# Fitting a minibinder to a MerR-type protein

How do you grip a surface where oily side chains lie among charges and exposed backbone? A binder must cover the hydrophobic groups without stranding polar ones away from water. That is the problem posed by our target, an HTH MerR-type domain-containing protein from Oenococcus.

Here is the target sequence, which may be a single domain: MRMDEELKSRKVNELVDFQHIIHSMVKDDNVLIGISDLSDATGVSQTQLRYWLEKGYLKSRGTAKKKKFIYGTVFFVRMIKKYQDEGFTLASAVEHTKRHSTMIKAIKKMVFDRLENVQEEEKSTLIDLGVFDPQENKHLFASVTENGTKFELH

We start from a three-helix minibinder of 64 residues: SVEELEAILQGLVENASDDNKEKVEELQERGKRKVAAAKSEKEAEGALNAAIITAEFIRSATYN

Every structure and outcome here comes from computation, with no affinity actually measured. Each design is made from the best design so far and compared with it. Residues belong to the binder unless I assign them to the target.

## The third helix and neighbouring loops

We begin with Y63I. The tyrosine lies against the target's F75, M79, H100 and I104, with a backbone hydrogen bond to its S101. Predicted affinity is essentially unchanged, so we keep tyrosine. Isoleucine meets target F75, F76, M79 and S101, which suggests that this patch accepts more than one hydrophobic shape.

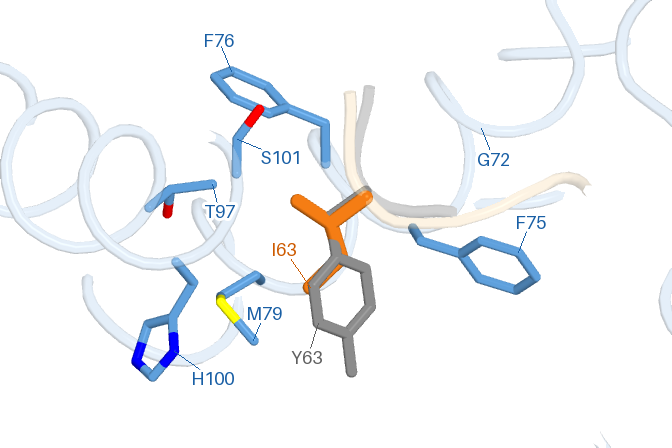
Y63I near target F75, F76 and M79, with the old side chain gray, the new one orange and target residues blue. Dashes in these pictures mark polar contacts in a single prediction; only those that persist from model to model count as bonds in the text.

Next comes S17P/A47P/T54I. S17 grazes target D29 and N30, A47 grazes target E116 and N117, and T54 rests on target V111 and F112. Predicted affinity is far lower, and no reliable complex emerges. Proline lacks the amide hydrogen a helix needs, making A47P a suspect, though the three mutations cannot be separated.

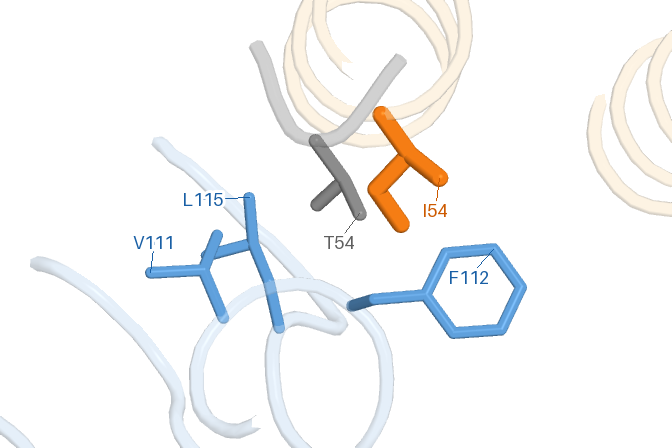
T54I beside target V111, F112 and L115.

R59M replaces a third-helix arginine that only brushes target D28 and D29. Predicted affinity is higher, and this becomes the best design so far. Methionine settles against target V26 and D29, while the backbone of F57 gains a hydrogen bond to target K108. A flexible, nonpolar chain probably serves better here than a charge that forms no steady salt bridge.

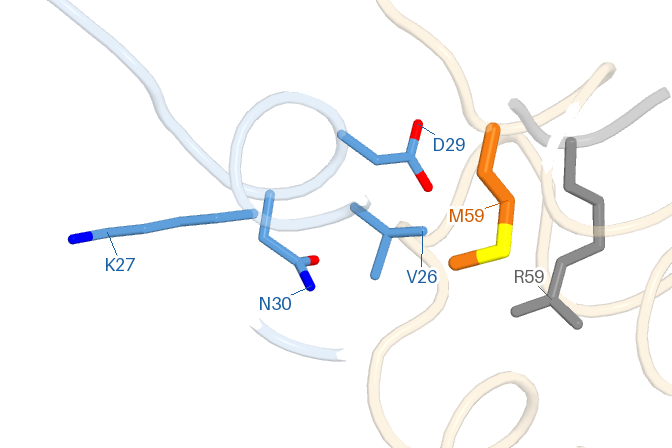
R59M beside target V26 and D29.

Now consider E14N/S17Q/A50P. The binder's E14 has no steady partner, S17 now hydrogen-bonds to target D29, and A50 sits against target L115, E116 and N117. The result is a far lower predicted affinity, without a dependable binding mode. Proline may distort the third helix, and glutamine may spoil the loop's bonding.

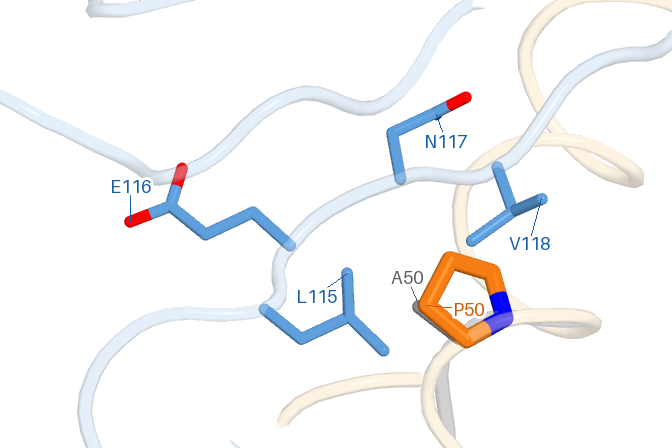
A50P, laid onto the earlier design's pose, near target L115, E116 and N117.

A47Q enlarges the alanine at the edge of target E116 and N117. Predicted affinity comes out lower. Glutamine makes no closer contact, while K34 loses target E116 and Y63 loses target F75. The longer side chain seems to unsettle other packing without adding any of its own.

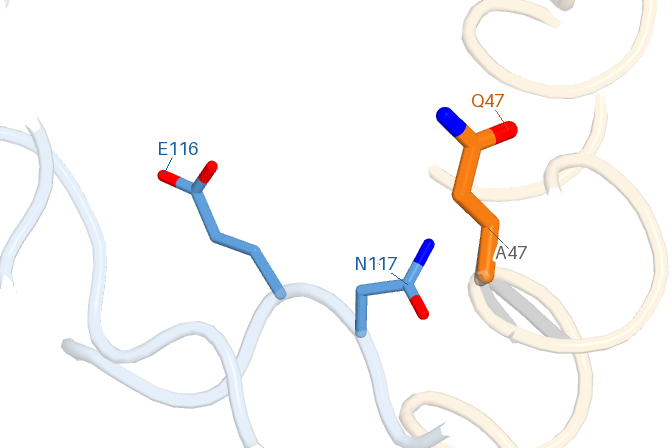
A47Q beside target E116 and N117.

## The first helix and the loop after it

G11H/A16G changes a glycine with no steady contact and a loop alanine that skims target D29 and N30. Here predicted affinity is lower. Neither new residue engages the target, the binder shifts, and hydrogen bonds disappear from N15 to target N30 and from S17 and N20 to target D29. Glycine may loosen the loop, although histidine could also contribute.

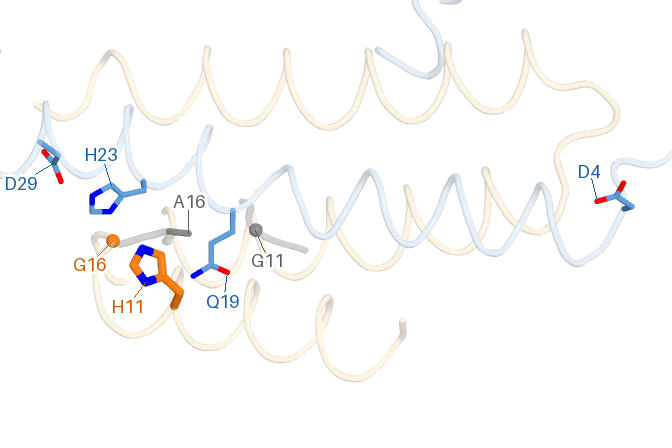
G11H and A16G with target Q19, H23 and D29.

In A7Q/E14I, the alanine starts with a backbone hydrogen bond to target Q19, and the glutamate has no lasting partner. This pair lowers predicted affinity. Neither replacement holds on to the target, N49 loses its bond to target V118, and Y63 leaves target F75. These scattered losses do not tell us which mutation is responsible.

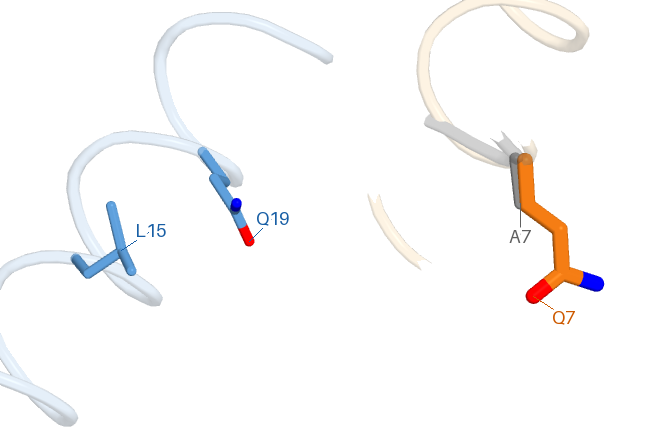
A7Q near target L15 and Q19.

## Around the target's F112 and adjoining strand

E26M changes a second-helix glutamate that leans on target F112. Predicted affinity is lower. Methionine still touches the ring, but the binder's tail rearranges: A61 gains target M25 and F75, T62 bonds to target K108, and Y63 loses target F75. The contacts offer no clear explanation.

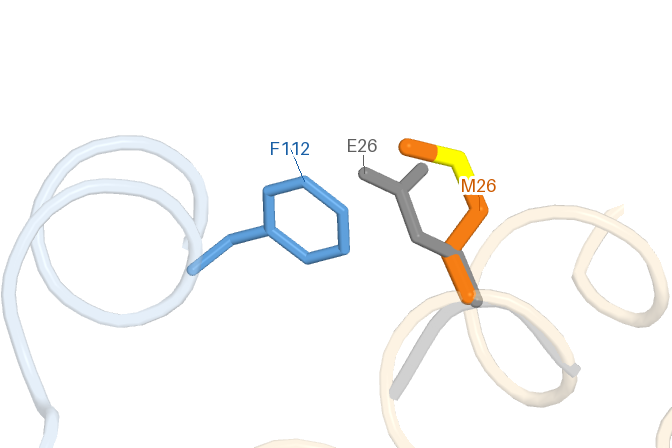
E26M beside target F112.

D19E/E26D/I53M preserves each residue's general chemistry. D19 forms a salt bridge with target R61, E26 touches target F112, and I53 touches target V118. Together, the mutations give lower predicted affinity. M53 keeps its partner, but E19 loses the bridge and D26 hardly reaches the ring. Side-chain length probably matters even when charge is conserved.

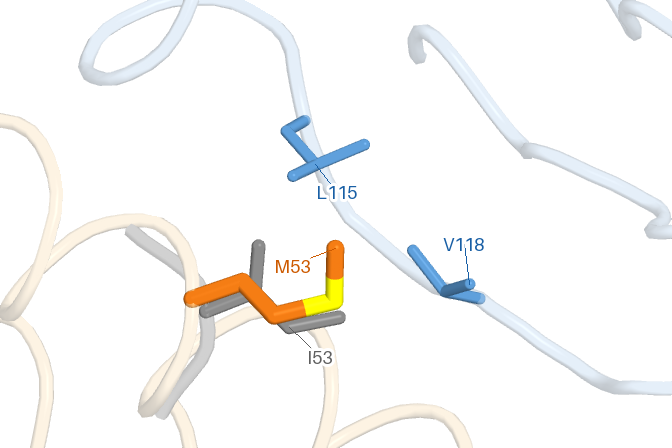
I53M near target L115 and V118.

What about G46S/I58W? G46 shares a backbone-to-backbone hydrogen bond with target V118, and I58 now lightly touches target K108 and F112. Predicted affinity is much lower, and the binder cannot be placed with confidence. Serine may crowd the close approach of the backbones, or tryptophan may be too bulky.

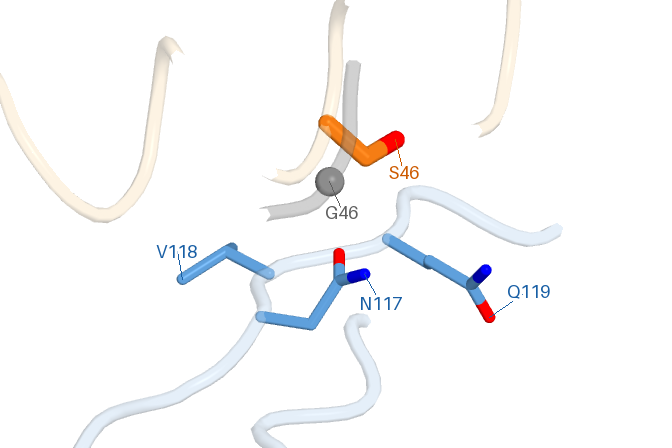
G46S beside target N117, V118 and Q119.

E26M/E43V/I58F alters that same isoleucine, along with E26 on target F112 and E43, whose backbone bonds to target N117. We get far lower predicted affinity and no trustworthy pose. E26M is already unfavourable alone. Both designs with an aromatic residue at 58 fare badly, hinting at crowding, but neither tests it in isolation.

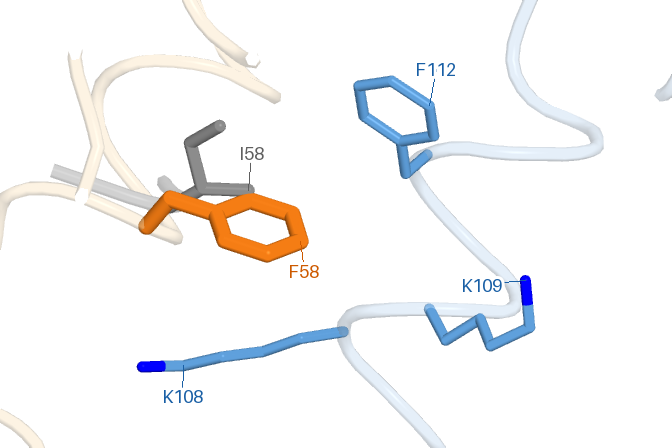
I58F near target K108, K109 and F112.

## Facing the target's N-terminal region

E4R/I8V/G11Y runs along one face of the first helix. E4 touches target L15, I8 touches target F18, and G11 has no regular partner. Predicted affinity is higher, and all three mutations join R59M in the best design so far.

R4 forms a salt bridge with target E14 and touches target F18, while V8 meets target F18 and I22. Y11 covers target I22 and V26 and hydrogen-bonds to target H23. Charge pairing and broader hydrophobic cover plausibly work together, though no single mutation can take the credit.

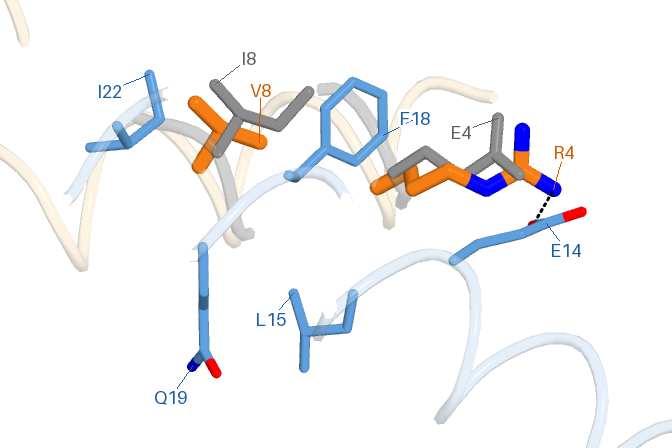
E4R and I8V with target E14, F18 and I22.

We move to N15F/L27V/A61V. N15 touches target V26 and bonds through its backbone to target N30, L27 rests on target F112, and A61 meets target Y71. Predicted affinity ends up far lower. Yet those contacts all survive, and V61 adds target D28. Elsewhere, R4 loses target F18 and R30 loses its packing against target F112, but other contacts form, leaving the size of the drop unexplained.

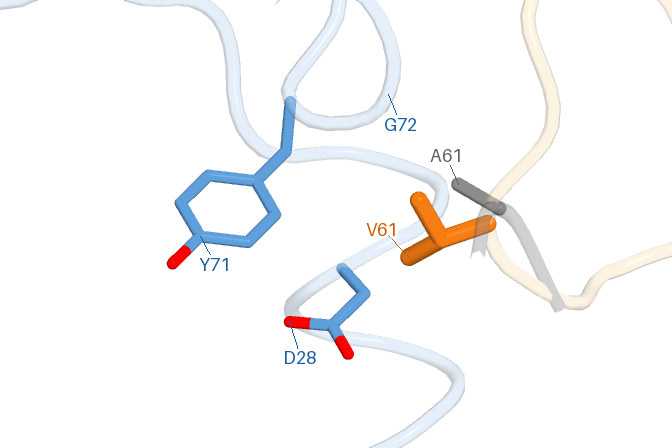
A61V near target D28, Y71 and G72.

R4E/V8R moves the arginine one helical turn along. Beforehand, R4 pairs with target E14, and V8 lies against target F18 and I22. The move brings lower predicted affinity. R8 keeps both hydrophobic neighbours, but E4 merely grazes target K11 and L15. Likely costs are the lost salt bridge and a charge placed on an oily patch.

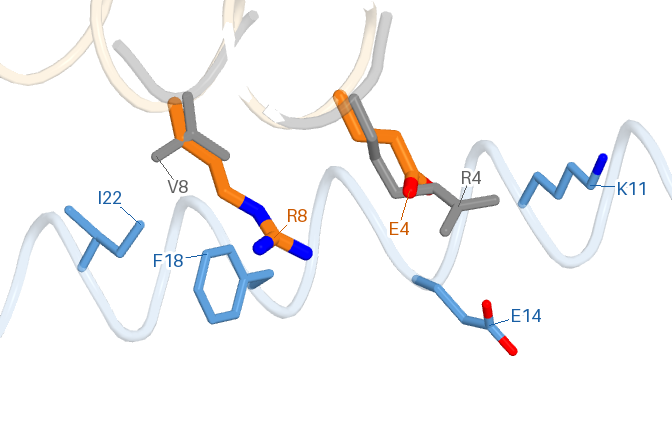
R4E and V8R with target K11, E14, F18 and I22.

A16V/E56K changes the loop alanine skimming target D29 and N30, plus a third-helix glutamate resting on target M25. This time predicted affinity is higher, and we carry both forward. V16 remains peripheral and K56 keeps the same partner. In the tail, S60 and T62 gain contacts with target K108 and A61 reaches target F75, although some contacts elsewhere are lost. The tail may sit better, or lysine may suit this acidic region of the target.

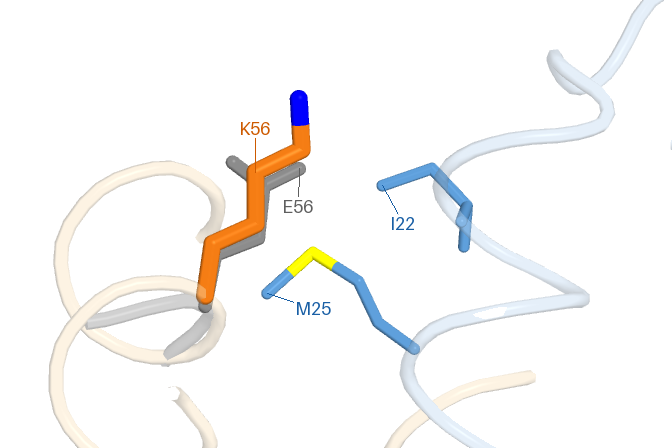
E56K beside target I22 and M25.

L12K replaces a first-helix leucine lying against target I22. Predicted affinity is lower with the lysine, which finds no stable contact. The binder shifts, V8 leaves target F18, and D19 loses its bridge to target R61. Despite new contacts elsewhere, the hydrophobic leucine appears to help seat this helix.

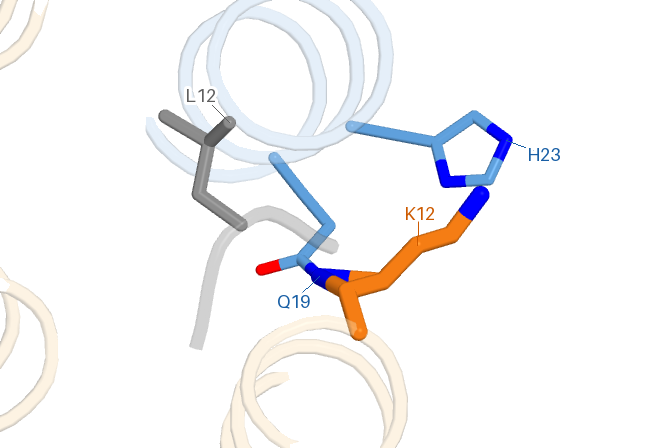
L12K near target Q19 and H23, with the old binder laid onto the new pose.

## Hydrogen bonds across the interface

N20E changes an asparagine near the start of the second helix that hydrogen-bonds to target D29. This one mutation makes predicted affinity far lower. E20 has no steady partner, and the bonds from S17 to target D29 and from N15 to target N30 vanish too. Replacing a hydrogen-bond donor with a negative charge probably repels the aspartate and undoes the surrounding network.

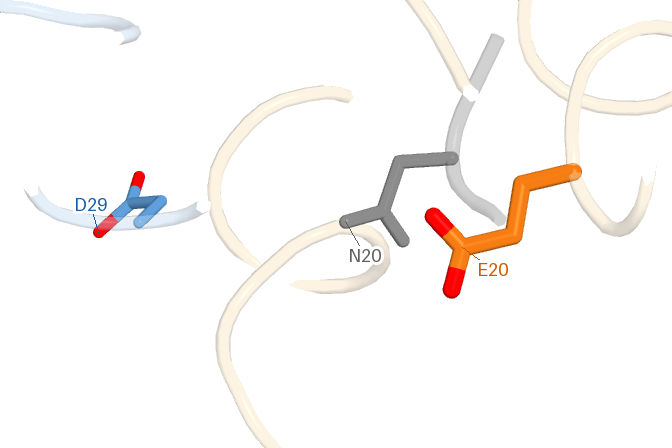
N20E beside target D29.

In G46R/Y63K, the glycine is our backbone link to target V118, while the tyrosine now touches target F76 and bonds through its backbone to target S101. Predicted affinity is much lower, with no credible arrangement of the complex. Arginine may not fit against the strand, and lysine may suit the hydrophobic patch less well than tyrosine or isoleucine.

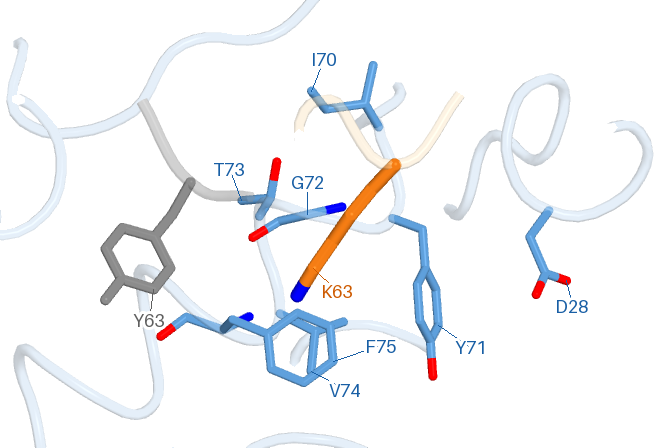
Y63K, laid onto the earlier design's pose, with target D28, Y71 and F75.

## The whole interface

The best design overall carries E4R/I8V/G11Y/A16V/E56K/R59M. Its predicted affinity is far higher than that of the starting design, and its interface is modelled with confidence.

Its sequence is: SVERLEAVLQYLVENVSDDNKEKVEELQERGKRKVAAAKSEKEAEGALNAAIITAKFIMSATYN

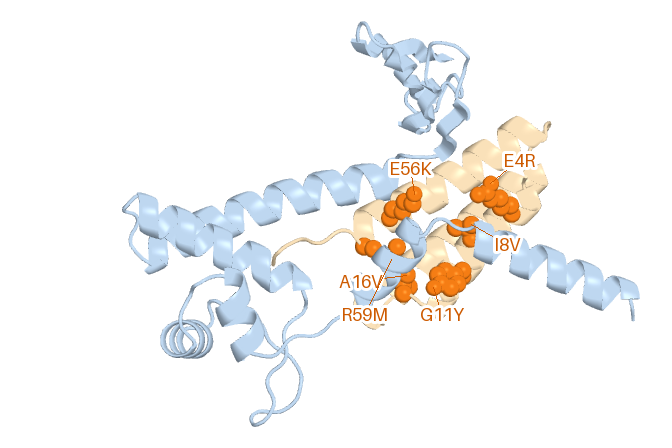
The final complex, with the target pale blue, the binder pale orange and side chains that differ from the start as orange spheres.

So what does this target want? On the first helix, the predictions favour a positive charge at 4 facing target E14, with V8, Y11 and L12 covering the target's F18, I22 and V26. Around the following loop, they favour short polar side chains: S17 and N20 bonding to target D29, and D19 pairing with target R61.

The favoured model surrounds target F112 with K23, E26, L27 and R30. On the third helix, small G46 and A50 lie close to the target's strand, F57 covers target I107, K108 and V111, and methionine is preferred to arginine at 59. V16 and K56 are favoured as a pair, and position 63 accepts either tyrosine or isoleucine.

The predictions argue against glutamate at 20, lysine at 12, methionine at 26 and glutamine at 47. More tentatively, because those mutations come in combinations, they discourage prolines in the third helix, aromatic bulk at 58 and anything larger than glycine at 46.